Biochemist: Which surface of the STAS/SEC14 domain-containing protein from Acinetobacter does this 66-residue minibinder cover? Here are the two sequences we start from.
Target: MTYNINRVHFQKPESINSNFFLVDEKQTNYHKILIVAFFGEYPDGSSGNEHGEYIATISMLGLQAFNPSCIILDFRELFYHWGDSILDVFGDIHQFKNDKTNPNEPPFPIIVVSSSKSSGLLSLITEYGENRPDWHFFDMVKAIDYAIEKAEEWLDS
Starting binder: RLRELLERLVSPEDASRVEKFVEKLRGESMEEILERVYRYAMRMFNDAELAERIVEAAREYLEENS

A model of the two together, with the target as the first chain:
């Protein structure tokens, strides 16, 4: 029996890049807070499906590599106008972190930071007539403060 | 004493956190405490062998101080 073995490469859209950051644990009561910053362009509509998959893949890589107690998705330098493919990232992260043996486990905390460059994101995550989600921020310092609280809540559950 | 056992497994800072978590659970059954300690250690360290060793340290401590 002979098998054909083909070399493959991880697919990364050219228009989007990312960086990993950890907040200094001395400043976070030793909670490990991972920031994944995405930058570049996220195409409109279904043209952004590969970009959404990239964001989810890089986020799960960061979760595995760093084992944080909270993840901050930093979209401040990502141009994002509209589409809904980016929403799959949240479900993918929760599925990746899900402990199926604990039915009362709260969801792994995911925090989003955005800017005017990623203006479509806020409208996407905010239902009509509702307030901005508590897990969304424009200011990274405030996002980290919230992340510390959510990390502690998640670890202690 | 629990701190000493834990510091053989993890950093002093992490050992302190685990110790505080164990003490917070006093009053619950041994089975409940150890199950929650395991889940906590898995969240902190993502290492099943380490988590099991932490649970065993907690068991020894709780049995000696019950």
């Amino acid at each position: 029996m002979t098998y054909n073995i083909n070399r493959v490469h991880f697919q990364k859209p050219e228009s989007i890049n990312s960086n990993f950051f950890l907040v200094d644990e001395k400043q976070t009561n030793y909670h490990k807070i991972l920031i994944v910053a995405f930058f570049g362009e996220y195409p409109d509509g279904s043209s952004g499906n590969e970009h959404g998959e990239y964001i989810a893949t890089i986020s799960m890589l960061g979760l595995q590599a760093f084992n944080p107690s909270c993840i901050i998705l930093d979209f401040r330098e990502l141009f994002y106008h509209w589409g809904d493919s980016i929403l799959d990232v949240f479900g993918d992260i929760h599925q990746f972190k899900n402990d199926k043996t604990n039915p009362n486990e709260p969801p792994f905390p995911i925090i989003v930071v955005s800017s005017s460059k990623s203006s479509g994101l806020l409208s996407l995550i905010t239902e009509y007539g509702e307030n901005r989600p508590d897990w969304h921020f424009f200011d990274m310092v405030k996002a980290i403060d919230y992340a510390i609280e959510k990390a502690e809540e998640w670890l202690d559950s | 004493r629990l701190r000493e056992l834990l510091e053989r497994l993890v950093s002093p800072e992490d050992a302190s956190r685990v110790e505080k978590f164990v003490e917070k659970l006093r009053g619950e059954s041994m089975e409940e405490i150890l199950e929650r300690v395991y889940r906590y250690a898995m969240r902190m360290f993502n290492d099943a062998e380490l988590a099991e060793r932490i649970v065993e340290a907690a068991r020894e401590y709780l049995e000696e101080n019950s």

Structural biologist: It covers a patch built from two kinds of structure. The target's loops supply N29 to K32, N67, T101, N102, E105 and the terminal S157, while its helices supply E25 and the stretch from E152 to D156. So the binder meets several acidic side chains, some polar loops, and a few greasy or aromatic residues: Y30, W154 and L155. Everything we discuss, structures and outcomes alike, comes from computer prediction; nothing has been measured, and whether any of these designs binds is unknown.

Biochemist: Round 1 is R43K, in the binder's third helix. Both side chains are positively charged, but lysine is slimmer and ends in a simple amine. What happens?

Structural biologist: Computed binding goes up, so R43K becomes the current lead. The starting design has no reliable predicted placement, so I can't say what R43 was doing. K43 is placed: it forms a salt bridge with the target's E105, hydrogen-bonds to S157 and to the backbone of W154, and lies against E105, W154 and L155. Its own backbone also hydrogen-bonds to N67. Perhaps the slimmer lysine fits its charge in among these residues more easily.

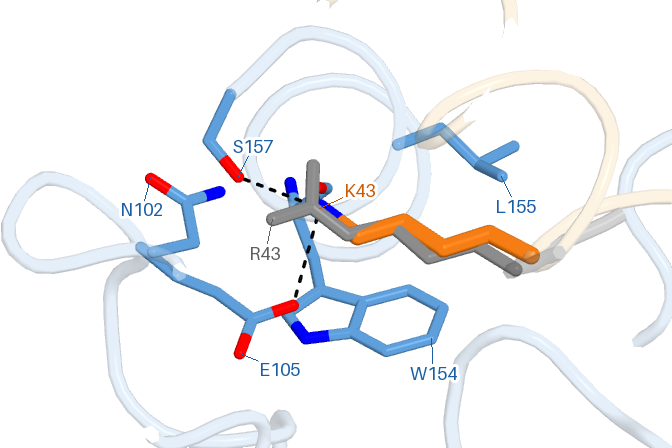
Close-up of R43K, with the old side chain in gray, the new one in orange and the target's N102, E105, W154, L155 and S157 in blue. The close-ups each come from a single predicted structure, whose polar contacts are dashed; the text counts only contacts that most of the models share.

Biochemist: Round 2 adds R26A to that lead. This one sits in a binder loop, and it trades a long charged side chain for a methyl group.

Structural biologist: It is predicted to be tolerated, with binding about the same, and the lead stays as it was. Neither R26 nor A26 has a lasting contact with the target, which probably explains the flat result. The binder's K24 does pick up a salt bridge with the target's E152 in this model, but without a visible gain.

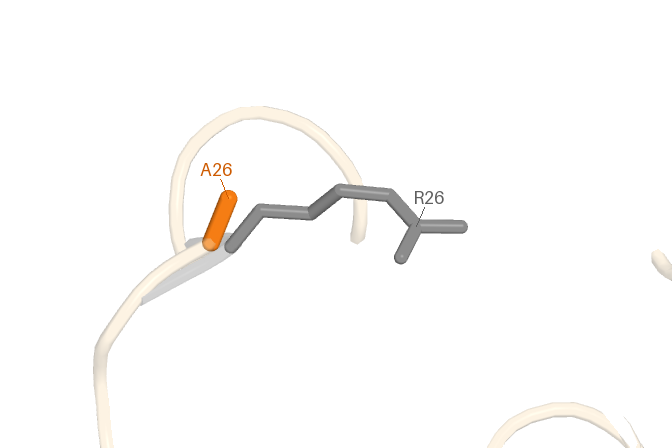
Close-up of R26A, where no target residue is close enough to be drawn.

Biochemist: Round 3 changes three neighbors at once: R39E and F45N in the third helix, plus N46Q in the loop after it. R39E reverses a charge, F45N removes an aromatic ring, and N46Q only lengthens an amide.

Structural biologist: The predicted effect is strongly negative, and none of the three is kept. In the lead, R39 hydrogen-bonds to the backbone of the target's T101 and rests against N102, while F45 and N46 make only glancing contact around N67 and Q64. With the triple mutation, the model no longer finds a dependable placement. Putting a negative charge at 39 may contribute, but the three changes can't be separated here.

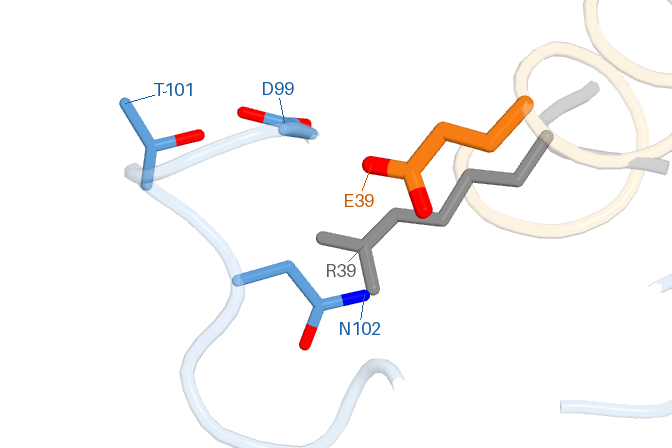
Close-up of R39E, with the target's D99, T101 and N102.

Biochemist: Round 4 is R17F, in the second helix. A flexible, charged side chain gives way to a rigid aromatic one.

Structural biologist: It is expected to hurt, so R17 stays. R17 hydrogen-bonds to H31 and to the backbone of Y30 on the target, and also lies against Y30. F17 loses both hydrogen bonds and just grazes N29 and Y30. The bulky, rigid ring is probably a poor fit for this spot, although the contacts alone don't settle that.

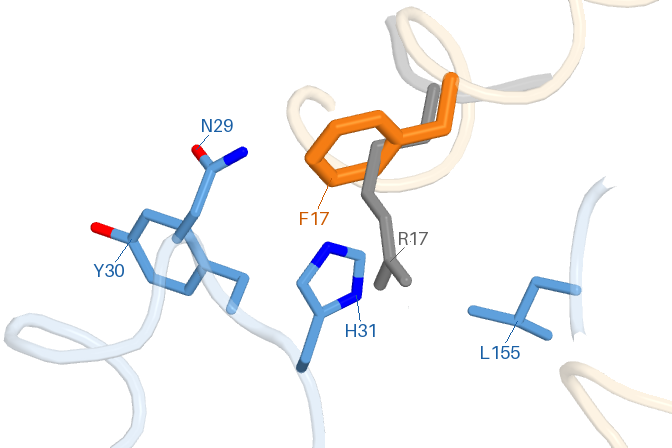
Close-up of R17F, with the target's N29, Y30, H31 and L155.

Biochemist: In round 5 we return to position 39 with the gentler R39K, which keeps the positive charge.

Structural biologist: Even so, computed binding goes down, and the current lead keeps its arginine. K39 loses the hydrogen bond to the backbone of T101, and all that remains is a light touch on N102. The charge by itself seems not to be enough; arginine's larger head group, with more ways to hydrogen-bond, likely suits this polar loop better.

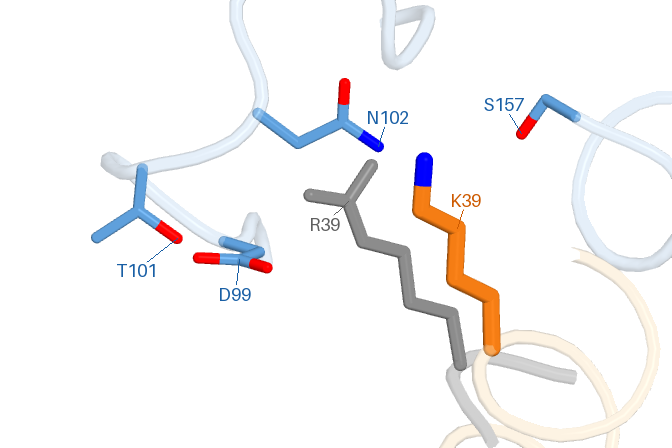
Close-up of R39K, with the target's D99, T101, N102 and S157.

Biochemist: Round 6 is R17Q. It removes the charge at 17 but leaves a polar side chain that can still hydrogen-bond.

Structural biologist: There is no real change in predicted binding, and the lead is unchanged. Q17 swaps the arginine's contacts with Y30 and H31 for one hydrogen bond to the backbone of the target's N29. In the same model, R39 loses its hydrogen bond to the T101 backbone. Fewer contacts at no predicted cost suggests that R17's hydrogen bonds add little here.

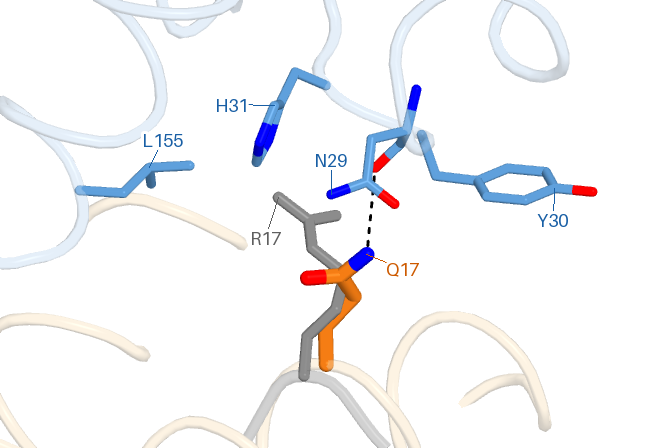
Close-up of R17Q, with the target's N29, Y30, H31 and L155.

Biochemist: Round 7 combines R17K, R39Y and Y40F. Position 17 keeps its charge, 39 becomes aromatic, and 40, also in the third helix, loses only a hydroxyl.

Structural biologist: The combination is predicted to be severely damaging, and nothing is carried forward. The lead has R17 on Y30 and H31, R39 on T101 and N102, and Y40 against the target's L155. The variant has no trustworthy placement, so there are no new contacts to compare. Losing the arginine at 39 is a plausible contributor, given that R39K alone also did worse, but the shares of R17K and Y40F remain unknown.

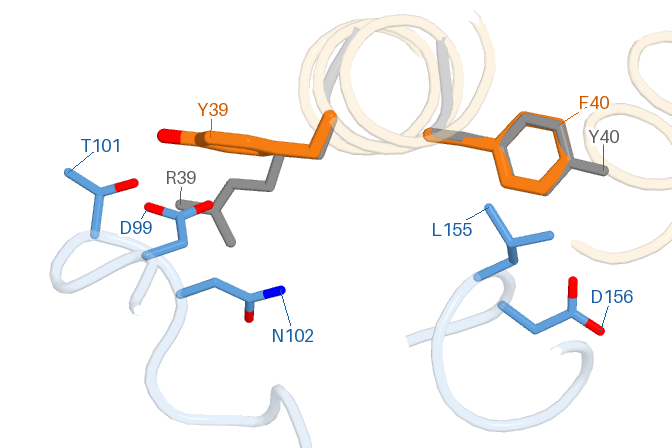
Close-up of R39Y and Y40F, laid onto the earlier design's pose, with the target's D99, T101, N102, L155 and D156.

Biochemist: Round 8 goes back to a single change, R17S, which cuts the side chain down to a small hydroxyl.

Structural biologist: Predicted binding holds level, so the lead doesn't move. S17 has no lasting contact with the target; the hydrogen bonds to H31 and the Y30 backbone are gone, as is the packing on Y30. R39 again loses its bond to the T101 backbone. Like R17Q, this points to an arginine at 17 that is dispensable in the model.

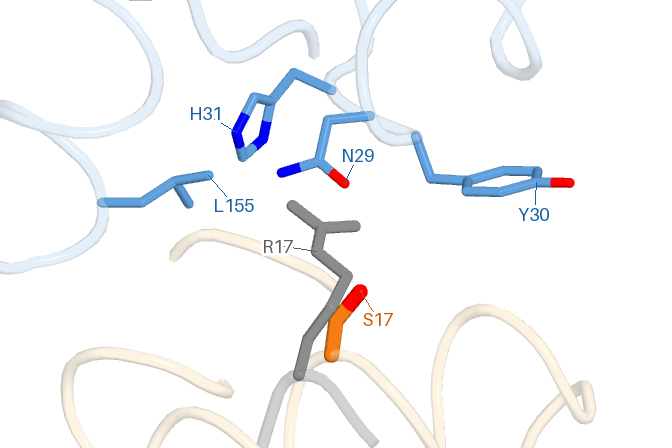
Close-up of R17S, with the target's N29, Y30, H31 and L155.

Biochemist: Round 9 puts together R17A, K43L and F45W. The first trims a side chain, the second replaces a charge with a greasy group, and the third enlarges an aromatic ring.

Structural biologist: The predicted effect is negative, and the lead stands. The variant can't be placed reliably, so its contacts are unknown. What the lead has at stake is mainly K43, with its salt bridge to E105 and its contacts with W154, L155 and S157; F45 only brushes N67. Losing the positive charge beside E105 may well matter, but this trio doesn't prove it.

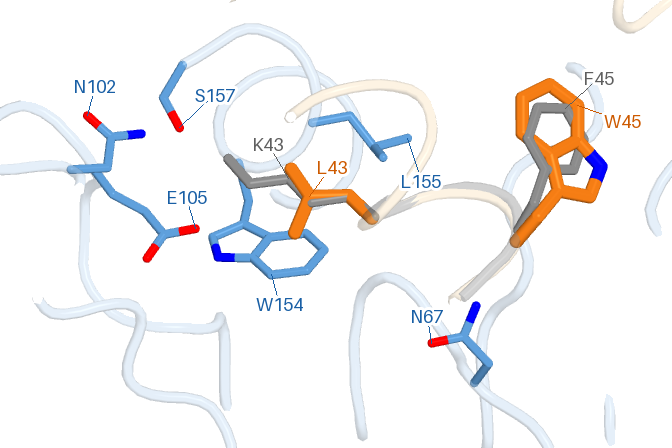
Close-up of K43L and F45W, laid onto the earlier design's pose, with the target's N67, N102, E105, W154, L155 and S157.

Biochemist: Round 10 tests position 43 alone, with K43H. Histidine can hydrogen-bond, but it is mostly uncharged at neutral pH.

Structural biologist: It is predicted to diminish binding sharply, so K43 stays. The model gives H43 no dependable placement, which leaves the lysine's salt bridge with E105 and its hydrogen bonds to S157 and the W154 backbone without a replacement we can point to. The likeliest reason is the loss of a full positive charge next to an acidic residue.

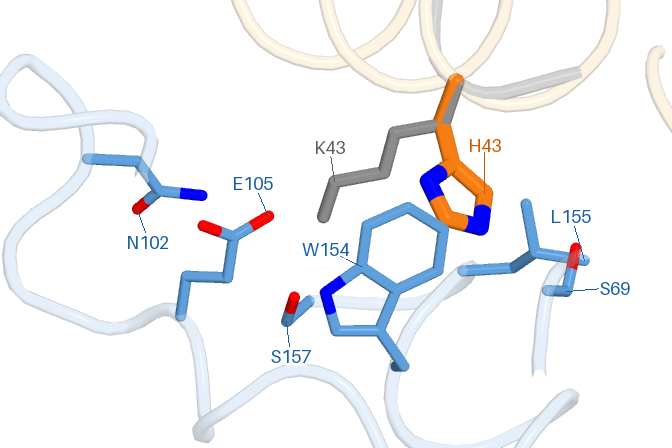
Close-up of K43H, laid onto the earlier design's pose, with the target's S69, N102, E105, W154, L155 and S157.

Biochemist: Round 11 is N46S, in the loop after the third helix: one small polar residue for another.

Structural biologist: It makes no real difference to computed binding, and N46 is retained. N46 has only slight contact with the target's Q64 and N67, and S46 keeps a slight contact with N67. R39 loses its hydrogen bond to the T101 backbone here too. With so little contact at 46 before or after, a flat result is unsurprising.

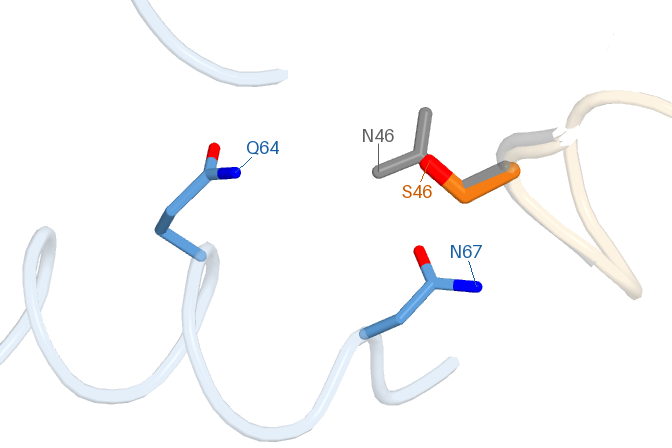
Close-up of N46S, with the target's Q64 and N67.

Biochemist: Round 12 is F21L, in the second helix. Both are hydrophobic, but leucine is smaller and has no ring.

Structural biologist: This one is expected to hurt, and F21 is kept. F21 lies against the target's D156, whereas L21 has no lasting contact. Nearby contacts rearrange: R17 now bonds to the N29 backbone instead of H31 and the Y30 backbone, R39 loses T101, and M44 gains packing on L155. The smaller side chain probably can't fill the space the ring did.

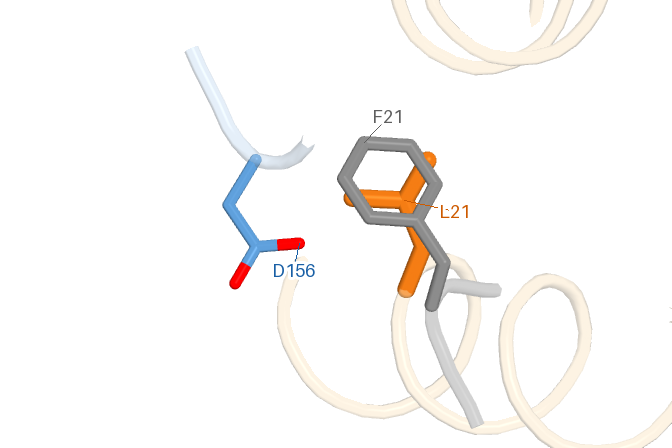
Close-up of F21L, with the target's D156.

Biochemist: Round 13 is another triple: D14Y and R17M in the second helix, with R26A in the loop. An acidic residue becomes aromatic, and an arginine becomes a flexible, greasy methionine.

Structural biologist: Computed binding goes up by a large margin, and all three join R43K in the current lead. D14 had no lasting contact; Y14 hydrogen-bonds to the target's E25 and packs against Y30. M17 gives up the arginine's hydrogen bonds but lies against Y30 and H31. Elsewhere, K24 gains a salt bridge with E152, K43 a hydrogen bond to the S157 backbone, and M44 packing on L155. Removing a negative charge near E25 may help. R26A made no difference alone, but D14Y and R17M haven't been separated, so neither can claim the gain.

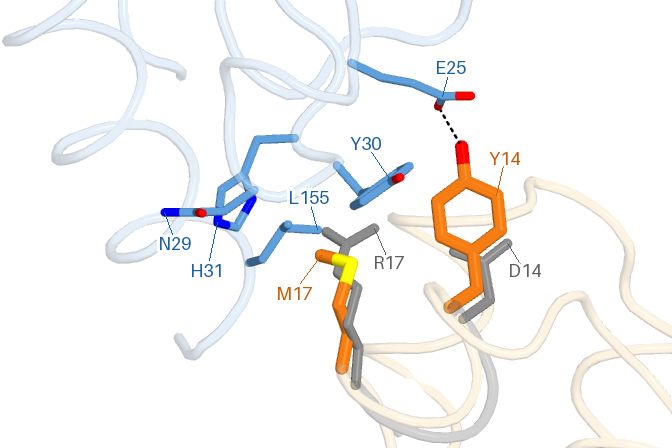
Close-up of R17M and D14Y, with the target's E25, N29, Y30, H31 and L155.

Biochemist: On this new lead, round 14 tries K43N: shorter, polar and uncharged.

Structural biologist: It is predicted to be highly damaging, and the lead keeps its lysine. K43 here has the salt bridge with E105, hydrogen bonds to S157 and to the backbones of W154 and S157, and packing on W154 and L155. With N43, no placement can be trusted. Asparagine can hydrogen-bond, but it has no charge to offer E105, which is the probable weakness.

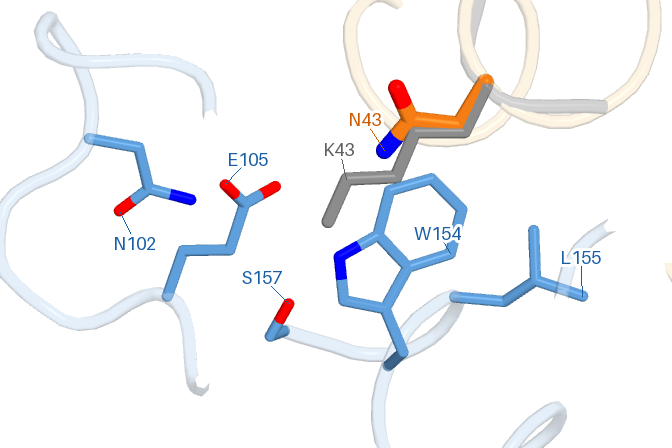
Close-up of K43N, laid onto the earlier design's pose, with the target's N102, E105, W154, L155 and S157.

Biochemist: Round 15 changes three contact positions: Y14N, R36Q and R39L. An aromatic ring and two positive charges go.

Structural biologist: Predicted binding falls steeply, and none of them is adopted. Y14 had E25 and Y30; N14 holds neither. R36 hydrogen-bonded to the D156 backbone, while Q36 only skims S157. R39, which in this lead bonds to N102 as well as the T101 backbone, becomes a leucine with no lasting contact. Losing polar and charged contacts together likely explains the drop, though not how it divides among the three.

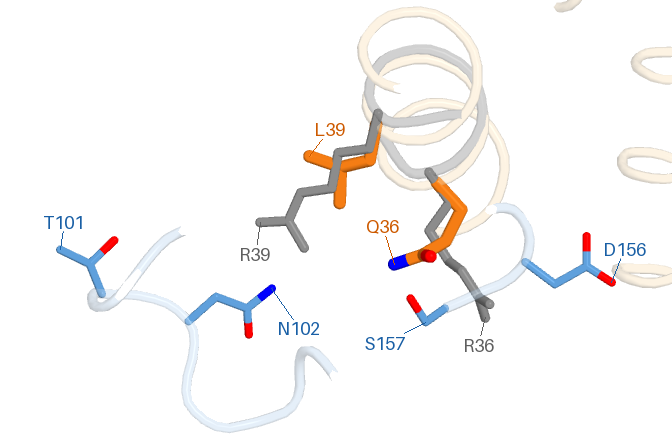
Close-up of R39L and R36Q, with the target's T101, N102, D156 and S157.

Biochemist: Round 16 is M44K, right beside K43. It puts a charged tip on a side chain of similar length.

Structural biologist: It is predicted to boost binding, and M44K enters the lead. M44 packs on the target's L155, and its backbone hydrogen-bonds to N67. K44 keeps both contacts and adds a hydrogen bond to the backbone of Y30. Lysine's long carbon chain can still lie against a greasy residue while its amine reaches a polar partner, which probably accounts for the gain.

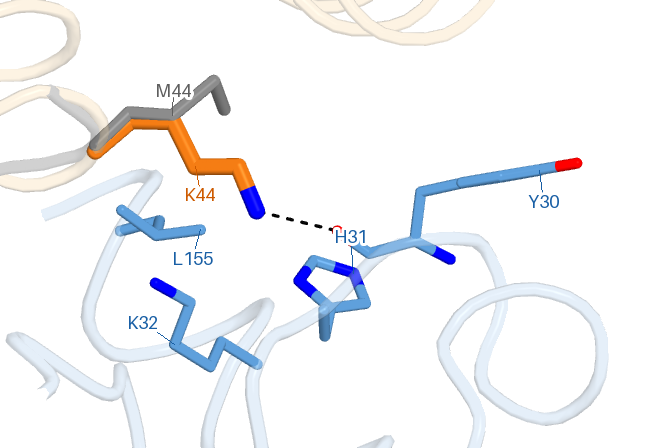
Close-up of M44K, with the target's Y30, H31, K32 and L155.

Biochemist: Round 17 is A48R, at the fourth helix. Given the acidic residues on the target, does another positive charge matter?

Structural biologist: Not noticeably: predicted binding is about the same, and A48 stays. Neither the alanine nor the arginine has a lasting contact with the target. A charge that meets no partner probably has little to offer.

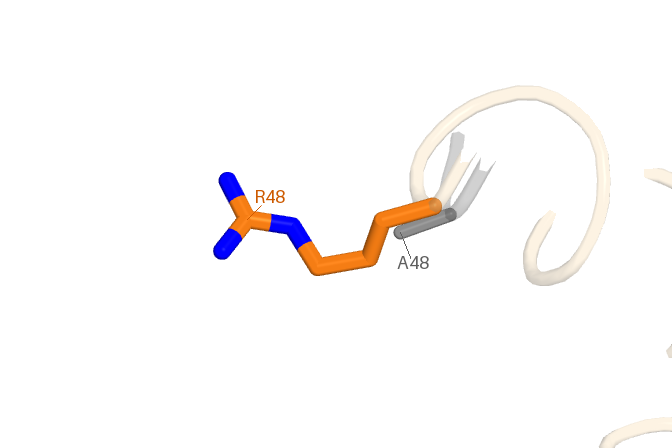
Close-up of A48R, where no target residue is close enough to be drawn.

Biochemist: Round 18 is R39T, which exchanges the long charged side chain for a short polar one.

Structural biologist: The predicted effect is negative, so R39 remains. The arginine's hydrogen bonds to N102 and the T101 backbone disappear, along with its packing on N102, and T39 makes no lasting contact. Threonine is probably too short to replace them.

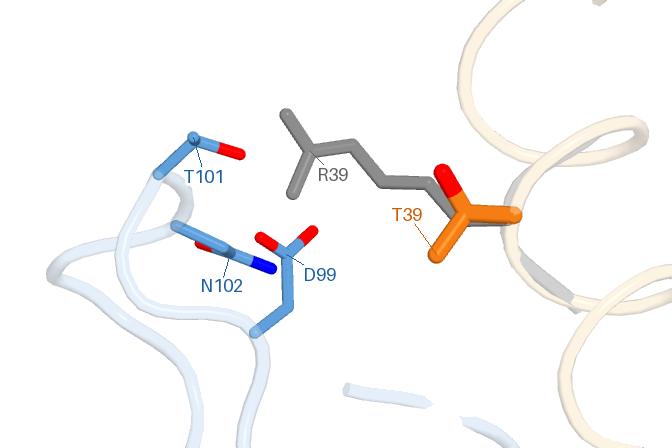
Close-up of R39T, with the target's D99, T101 and N102.

Biochemist: So which design comes out on top, and how does it compare with the start?

Structural biologist: The lead from round 16, carrying R43K, D14Y, R17M, R26A and M44K. It is predicted to be far better than the starting design, and its modelled interface is now placed with confidence.
Best design: RLRELLERLVSPEYASMVEKFVEKLAGESMEEILERVYRYAMKKFNDAELAERIVEAAREYLEENS

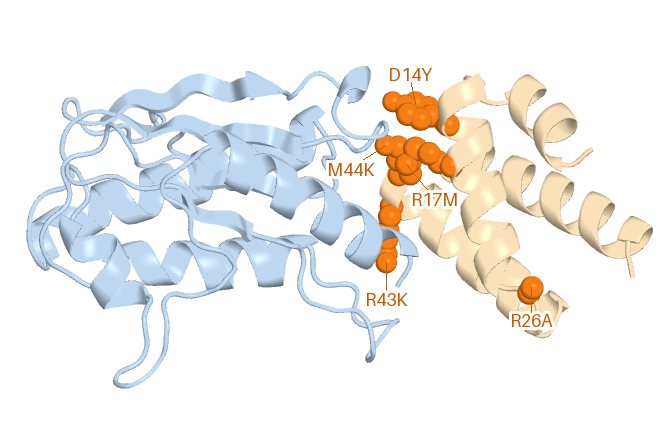
The whole final complex, with the target in pale blue, the binder in pale orange and the side chains that differ from the start as orange spheres.

Biochemist: What does this target want from a binder, then?

Structural biologist: The predictions favor two neighboring helices with different jobs. On the third helix, position 43 wants lysine, to meet E105 and settle among W154, L155 and S157. Arginine does less well there, histidine and asparagine far worse, and leucine fared poorly in a combination. Position 39 wants arginine for T101 and N102: lysine and threonine are each worse alone, and glutamate, tyrosine and leucine all appeared in combinations that fell badly. At 44, lysine beats methionine by reaching the Y30 backbone while still covering L155. R36 and Y40 also make contacts, with D156 and L155, but neither was tested alone.

On the second helix, position 21 favors phenylalanine over leucine, against D156. Tyrosine at 14 and methionine at 17 look promising around E25, Y30 and H31, though they arrived together, so their separate worth is open. Phenylalanine at 17 is best avoided; glutamine and serine were merely tolerated there in the earlier lead. K24 is worth keeping for its modelled salt bridges with E152 and D156, though it was never varied.

The predictions also advise against spending effort where the binder hardly meets the target: R26A, N46S and A48R each changed little. Above all, they favor positive charge where an acidic or polar partner is within reach, and caution against trading K43 or R39 for something merely similar.